Q: The target is a DUF814 domain-containing protein from Lentisphaerota: MWVYPLPQGWMAYAGKTDADNDLLSCSFARKTDYWFHAHAVPGSHVILRGPENCAPDRMLLELAAGIAAWHSKARHSGSCNVDCTLAVNVSKPPGAPPGTVSLSRSRLLKVKPGLWVDSAAPELF

The starting design is a 94-residue minibinder: MSDEEAIEEIIERLLARFEREGYSPEYLERARESAREFAEAVLEKLRRRGRRLTPAHRELLYRVKLDFGEKILDGRPFFMDSEGKPLDIEFRIP

Predicted complex (target, then binder):
């Protein structure tokens, strides 16, 4: 999976595989984490986690949504709708294939696919 | 300090945090074992790329281990997969 440190002590975790997506959505996520996925296209599940008792601002939500769109079939579009919800609203239906989940509620964020990169090149482990 | 010494400092910091939060001695020992295996896998990936563990990497490793180490998945610390191997994690610095 990919790990993105974000401003203000926030972290975004993105699945590389369907197994990563299941792990993130079904086991790793706390009820208060935010969950993201590019709307209606194949893509990574993204978990946004911050400091205890903190809500993310709009900038943090858009960064996480941009990561989800970047790790999706919509990567090269100029704009992408991204599902955004609390992880408590995400569930694995019985018998669903790996990487498939259901949302009890969600809102859409419209973002450009992209990674936030400062003047330092991203490093891979 | 060496990368190995830095890894041990991160592990001790993690276990001290878990001890203060009331985790059992049995959990602390399992977490130590799994945290070391995870960190050795990360060092091996860095070595293959000709890279060293930077201070920024140390803080990120601590945060990732804290986030994953708070849960046990299938009787194992969470940063191990279902086969008992370290999770394959890639850091991307935005």
């Amino acid at each position: 999976m990919w790990v993105y440190p974000l401003p203000q002590g926030w972290m975004a975790y993105a699945g590389k595989t369907d197994a990563d997506n299941d792990l993130l959505s079904c086991s790793f996520a706390r009820k208060t984490d935010y969950w993201f996925h590019a709307h209606a296209v194949p893509g990574s599940h993204v978990i946004l986690r911050g400091p205890e008792n903190c809500a993310p601002d709009r900038m943090l939500l858009e960064l996480a949504a941009g990561i989800a769109a970047w790790h999706s079939k919509a990567r090269h579009s100029g704009s992408c709708n991204v599902d955004c919800t609390l992880a408590v609203n995400v569930s694995k239906p019985p018998g669903a294939p790996p990487g498939t989940v259901s949302l009890s509620r969600s809102r859409l964020l419209k973002v450009k696919p992209g990674l936030w990169v400062d003047s330092a090149a991203p490093e891979l482990f | 300090m060496s990368d190995e010494e830095a890894i041990e400092e991160i592990i001790e910091r993690l276990l001290a945090r878990f001890e203060r939060e009331g985790y059992s001695p049995e959990y602390l020992e399992r977490a130590r074992e799994s945290a070391r295996e995870f960190a050795e896998a990360v060092l091996e990936k860095l070595r293959r790329r000709g890279r060293r563990l930077t201070p920024a990497h140390r803080e990120l490793l601590y945060r990732v281990k804290l986030d994953f180490g708070e849960k046990i998945l299938d009787g194992r610390p969470f940063f191990m997969d279902s086969e008992g191997k370290p999770l394959d994690i890639e850091f991307r610095i935005p």

How does it sit?

A: Every structure and binding outcome here is a computer prediction, with no assay behind it. The binder's strand, around residues 88 to 91, pairs backbone to backbone with target M1 and V3. Its third helix lies across target M11, Y13 and F28, while its second helix meets the target's last residue, F125.

Q: What does V64T+F68W do to the binder? In the third helix, V64 grazes target V3, M11 and Y13, and F68 rests on target M1, Y13 and F28.

A: This candidate underperforms the start in silico and has no reliable pose. A polar threonine or a bulky tryptophan may suit this hydrophobic patch poorly.

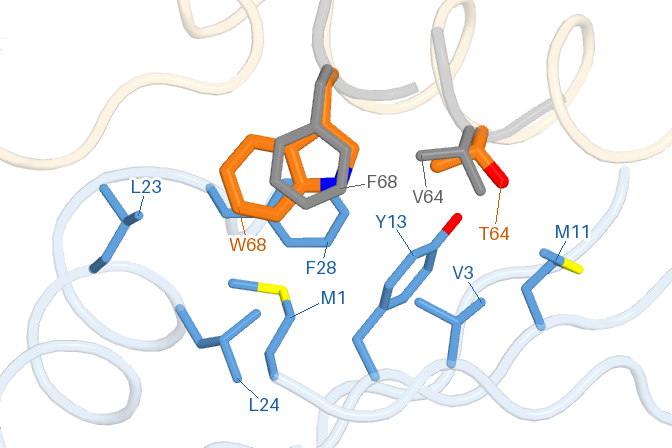
V64T+F68W near target V3, Y13 and F28, with old side chains gray, new ones orange and target residues blue. Each close-up shows one of several predicted models, with close polar atoms joined by dashes; only those that persist from model to model count as bonds in the text.

Q: And R63E? R63 lies against target M11 and hydrogen-bonds to the backbone of target G9.

A: It underperforms by a wide margin in silico, and its placement is uncertain. Glutamate cannot donate arginine's hydrogen bond and also reverses the charge, either of which could matter.

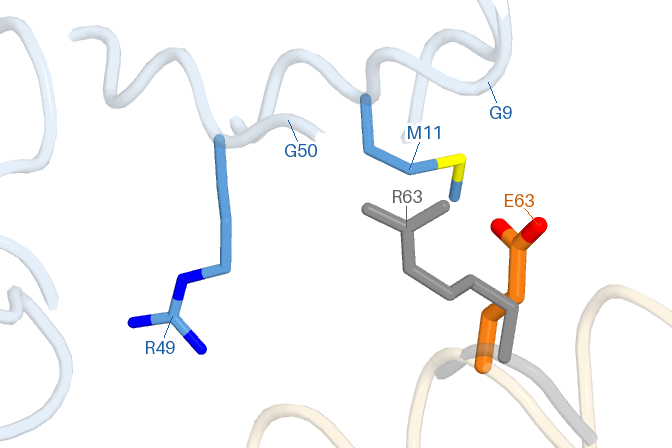
R63E overlaid on the earlier pose, beside target G9, M11 and R49.

Q: What about F68L, replacing the ring that meets target M1, Y13 and F28?

A: In silico it falls far below the start, with no dependable pose. Leucine is still hydrophobic, so the ring's size or flat shape probably counts.

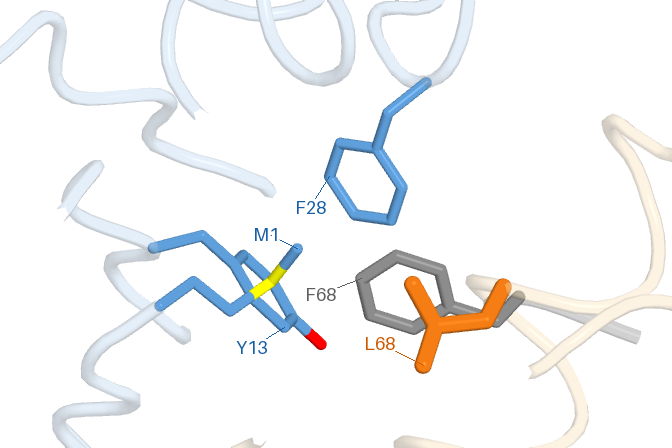
F68L with target M1, Y13 and F28.

Q: How does K45R+R63Y+R92L+P94N fare? K45 holds target F125, and R63 target G9 and M11. R92 contacts target W2, V3 and Y4, while P94 brushes target V117 and D118.

A: The candidate underperforms heavily in silico, leaving no trustworthy contacts. Losing R63 is a plausible cause, though the four mutations cannot be separated.

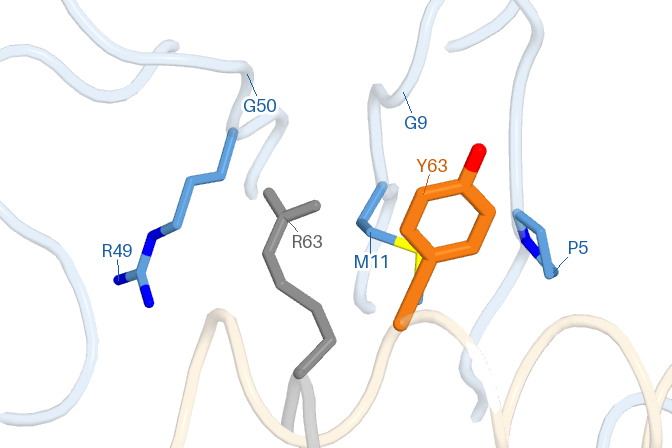
R63Y near target G9, M11 and R49.

Q: Consider M1D+H57A+D67H+E70Y. Binder M1 has no lasting contact, and H57 leans on target F125. D67 hydrogen-bonds to target Y13 and forms a salt bridge with target R49, as E70 does with target R30.

A: That set greatly underperforms in silico and finds no clear position. Removing two acids that face arginines may be responsible.

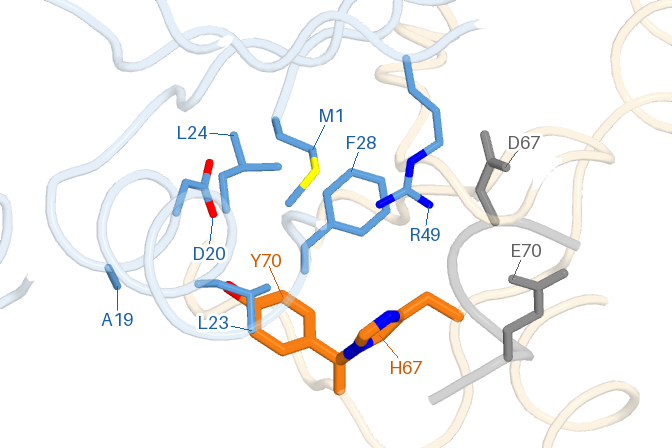
D67H+E70Y overlaid on the earlier pose, near target L23, F28 and R49.

Q: And H57F+V64D+F78I+R92M? H57 meets target F125, V64 skims the patch around target V3, F78 covers target L23 and S27, and R92 lies along target W2 to Y4.

A: It trails the start badly in silico, with the pose unresolved. One suspect is aspartate at 64, since burying a charge among hydrophobic groups is costly.

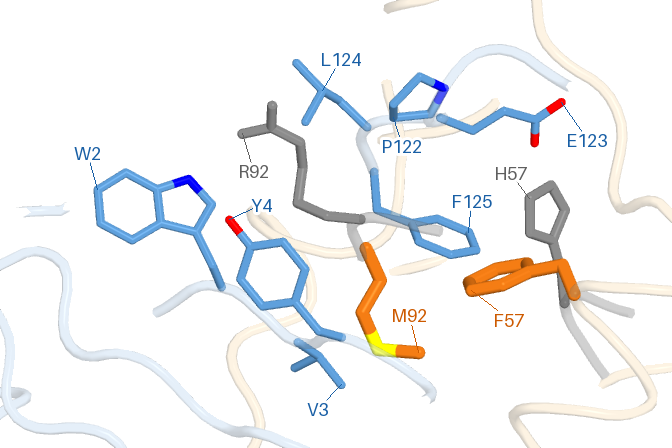
H57F+R92M overlaid on the earlier pose, near target W2, Y4 and F125.

Q: What happens with F68L+K71Y? F68 sits on target M1, Y13 and F28, and K71 only just reaches target S27, F28 and A29.

A: The pair underperforms in silico and cannot be placed reliably. An aromatic ring at 71 apparently does not make up for the one removed at 68.

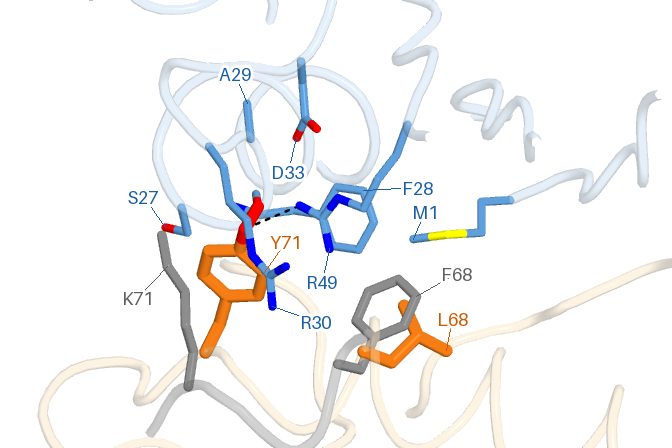
F68L+K71Y beside target M1, S27 and F28.

Q: How about V64I+E90D? V64 is loosely in touch with target V3, M11 and Y13. E90 pairs with the backbone of target M1 and V3, touches target W2 and forms a salt bridge with target K16.

A: This candidate outperforms the start in silico and becomes the best design so far. I64 presses against target V3, while D90 keeps the strand pairing and salt bridge, although binder R92 loses its backbone hydrogen bond. Isoleucine's extra carbon may fill a gap, but neither mutation is tested alone.

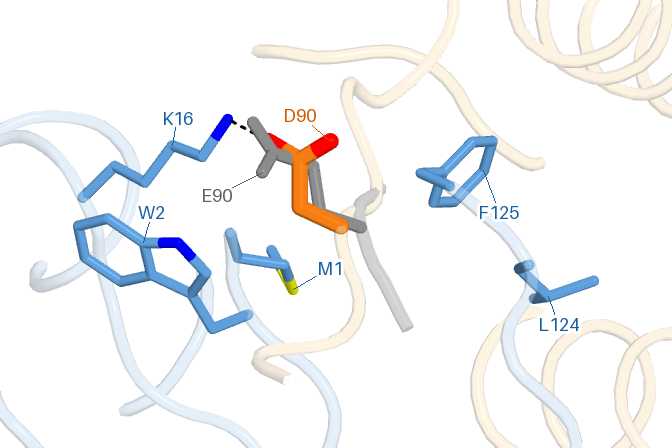
E90D with target M1, W2 and K16.

Q: From there, what does E70Q+R92F do? E70 pairs with the charge of target R30, and R92 rests on target W2 and Y4.

A: It underperforms sharply in silico, without a credible pose. Both mutations remove a charge, and which matters more is unclear.

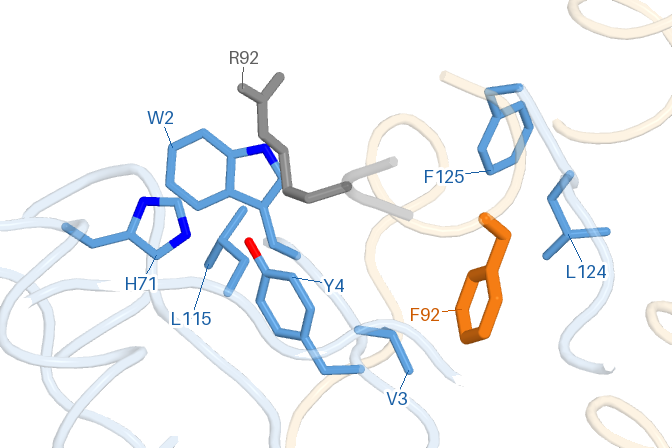
R92F overlaid on the earlier pose, near target W2, V3 and Y4.

Q: And I64R+I89W? Both isoleucines contact target V3, and I89 also meets target M1.

A: In silico this lands far behind the best design so far, and no firm pose emerges. A long, charged arginine probably fits the hydrophobic site at 64 poorly, though its effect is not isolated.

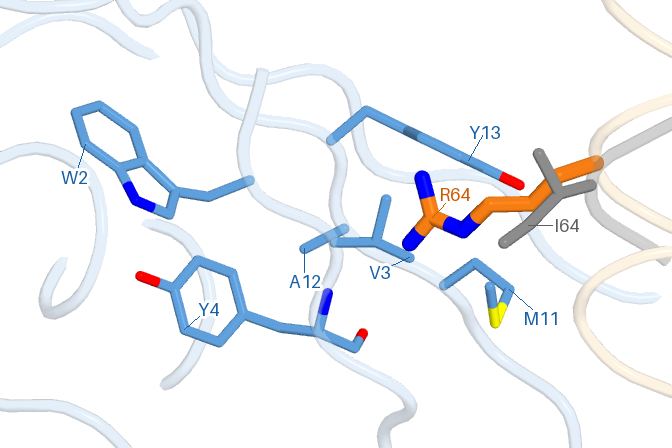
I64R overlaid on the earlier pose, by target V3, M11 and Y13.

Q: What about D90Y? D90 has the salt bridge to target K16, a contact with target W2 and backbone bonds to target M1 and V3.

A: It outperforms in silico and is carried forward alongside I64. Y90 lies against target W2 and Y4 and keeps the backbone bond to target V3. Aromatic packing seems to outweigh the lost salt bridge and the lost bond to target M1. Elsewhere, binder R17 gains a salt bridge to target E52, and E70 loses its own to target R30.

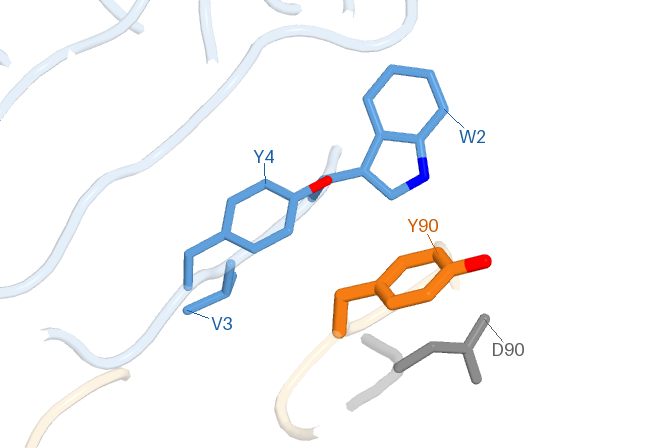
D90Y beside target W2, V3 and Y4, with the old binder overlaid on the new pose.

Q: How does R92Y compare? At this point R92 merely grazes target V117.

A: It underperforms severely in silico. The binder shifts, and Y92 contacts target W2, Y4 and P122 and bonds to the backbone of target V3, while binder R49 lets go of target F125. These contacts do not readily explain so large a drop.

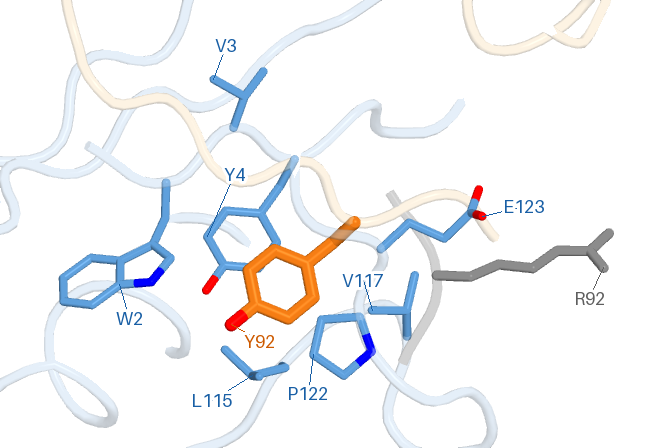
R92Y among target W2, Y4 and P122.

Q: Take K45R+A56G+L73F+D88Y. K45 touches target F125, A56 target P122, and L73 target A19 and L23. D88 forms a salt bridge with target K16.

A: The candidate falls well short in silico, with no settled pose. Glycine may loosen the helix, and tyrosine cannot keep the salt bridge, but the cause is uncertain.

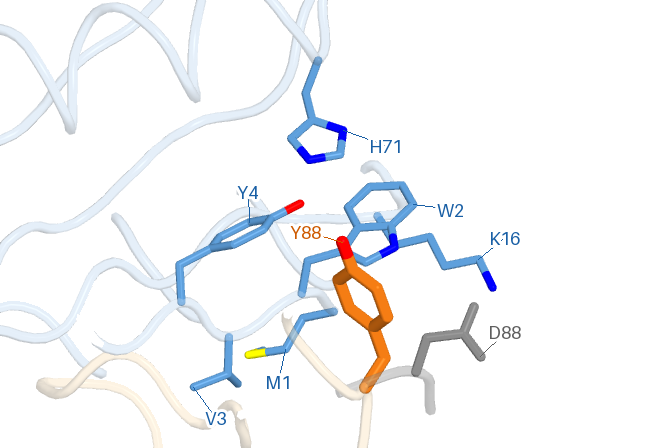
D88Y overlaid on the earlier pose, near target M1, W2 and K16.

Q: What does F68L do now that I64 and Y90 are present? F68 still meets target M1, Y13 and F28.

A: Again it underperforms greatly in silico. Of those partners, L68 retains only target F28, supporting the idea that the ring is needed to span the patch.

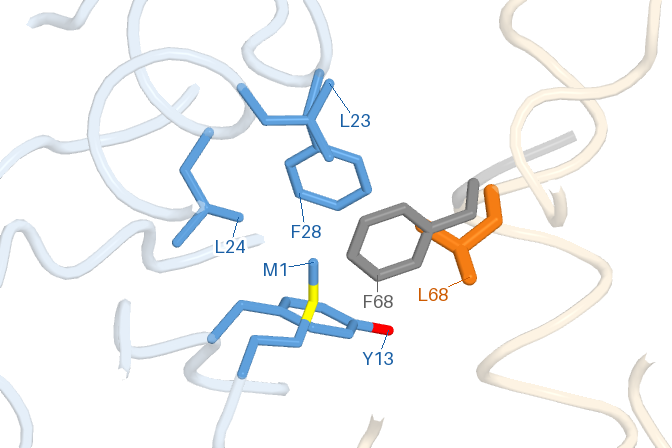
F68L near target M1, Y13 and F28.

Q: And D67S? D67 lies against target Y13 and F28, with a hydrogen bond to the former and a salt bridge to target R49.

A: This single mutation brings a steep decline in silico and leaves the pose in doubt. Serine is uncharged and probably too short to maintain that polar network.

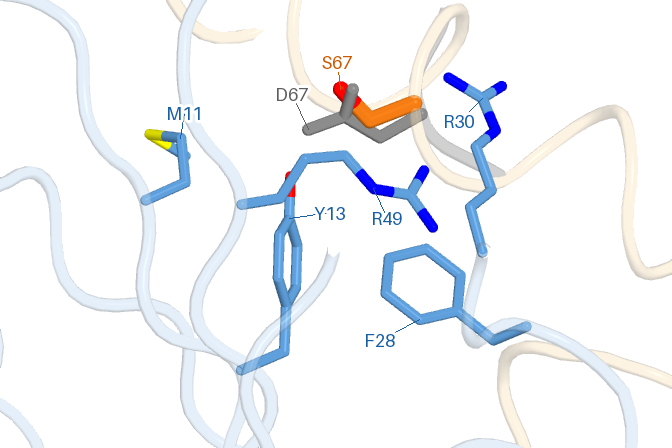
D67S overlaid on the earlier pose, beside target Y13, F28 and R49.

Q: What comes of R17W+L61A+D88Q+F91Y? R17 and D88 form salt bridges with target E52 and K16, respectively. L61 brushes target L124, and F91 nestles against target P5, E123 and L124.

A: It underperforms by a long way in silico, with no reliable placement. The lost charge pairs or a hydroxyl in the largely hydrophobic site at 91 could contribute.

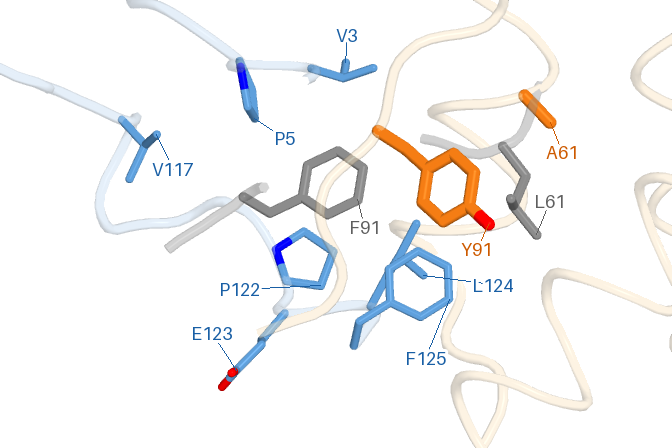
L61A+F91Y overlaid on the earlier pose, near target P5, E123 and L124.

Q: How about I64V+K65M+K71R+I89W? I64 contacts target V3, K65 has no regular partner, K71 skims target S27, and I89 touches target V3 and F125.

A: The combination outperforms in silico and is now the best design so far. The pose shifts, with W89 covering target M1 and V3 and R71 reaching target L23. V64 makes only light contact, and M65 nothing steady. Binder E70 regains its salt bridge to target R30, while R17 loses its own to target E52. The larger side chains at 71 and 89 may improve packing, but no single mutation can take the credit.

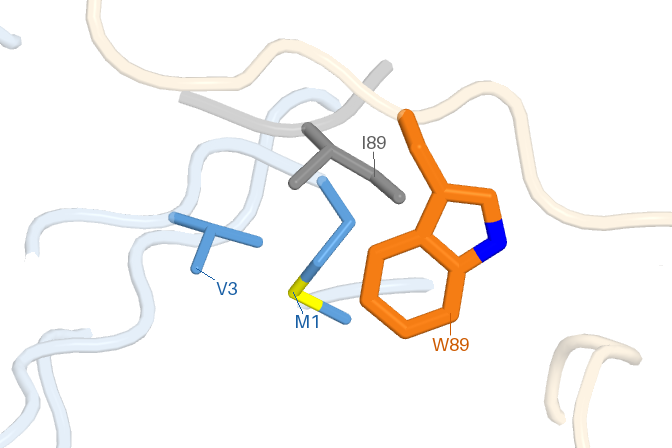
I89W against target M1 and V3, with the old binder overlaid on the new pose.

Q: And R63L+F68V? R63 now hydrogen-bonds to the backbone of target G9 and R49 and touches target M11, while F68 sits on target Y13 and F28.

A: In silico the pair underperforms drastically, giving no clear pose. Leucine's side chain cannot make those hydrogen bonds, and valine lacks the ring's reach, so both may contribute.

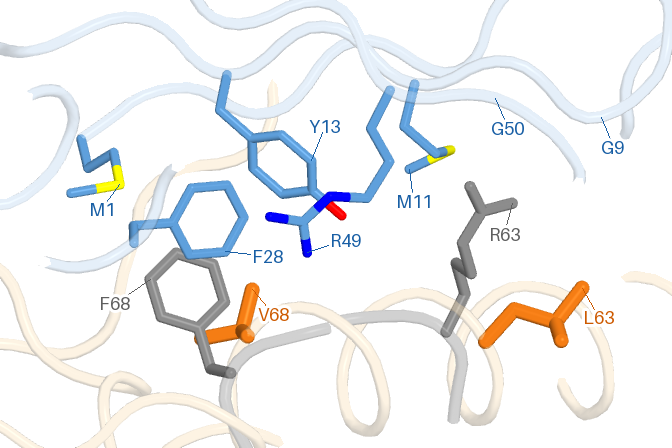
R63L+F68V with target G9, M11, Y13 and F28.

Q: Which design comes out best overall?

A: The one carrying K65M+K71R+I89W+E90Y relative to the start, with position 64 back to valine: MSDEEAIEEIIERLLARFEREGYSPEYLERARESAREFAEAVLEKLRRRGRRLTPAHRELLYRVMLDFGERILDGRPFFMDSEGKPLDWYFRIP

It far outperforms the starting design in silico, and its interface is predicted with confidence.

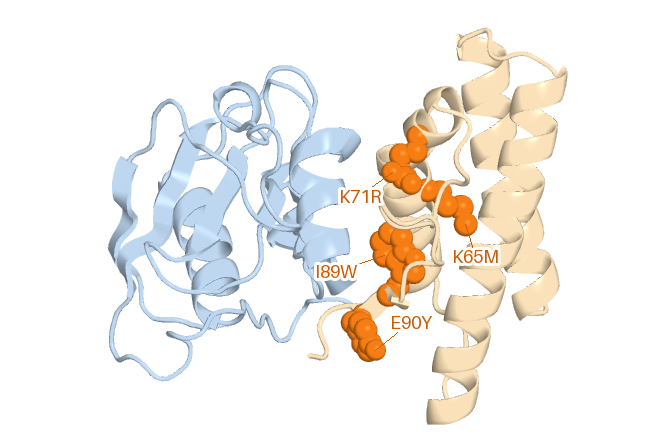
The whole final complex, with the target pale blue, the binder pale orange and side chains that differ from the start as orange spheres.

Q: What does this target want from a binder?

A: The predictions favor a strand that pairs with target M1 and V3 and carries aromatic side chains. In the final model, W89 covers those two residues, Y90 meets target W2 and K16, and F91 contacts target V3, L124 and F125. Among the retained mutations, only tyrosine at 90 shows a benefit on its own.

On the third helix, they favor arginine at 63 for hydrogen bonds to the target backbone, aspartate at 67 facing target Y13 and R49, and phenylalanine at 68 against target Y13 and F28. A single mutation at each sharply weakens predicted binding. Position 64 accommodates valine or isoleucine, and the second helix adds packing around target F125.

The predictions disfavor shrinking F68 and, less certainly, putting polar or charged residues at 64, which appear only in combinations. Aromatic rings do not help everywhere: every candidate that replaces R92 underperforms in silico, even when a tyrosine there gains contacts.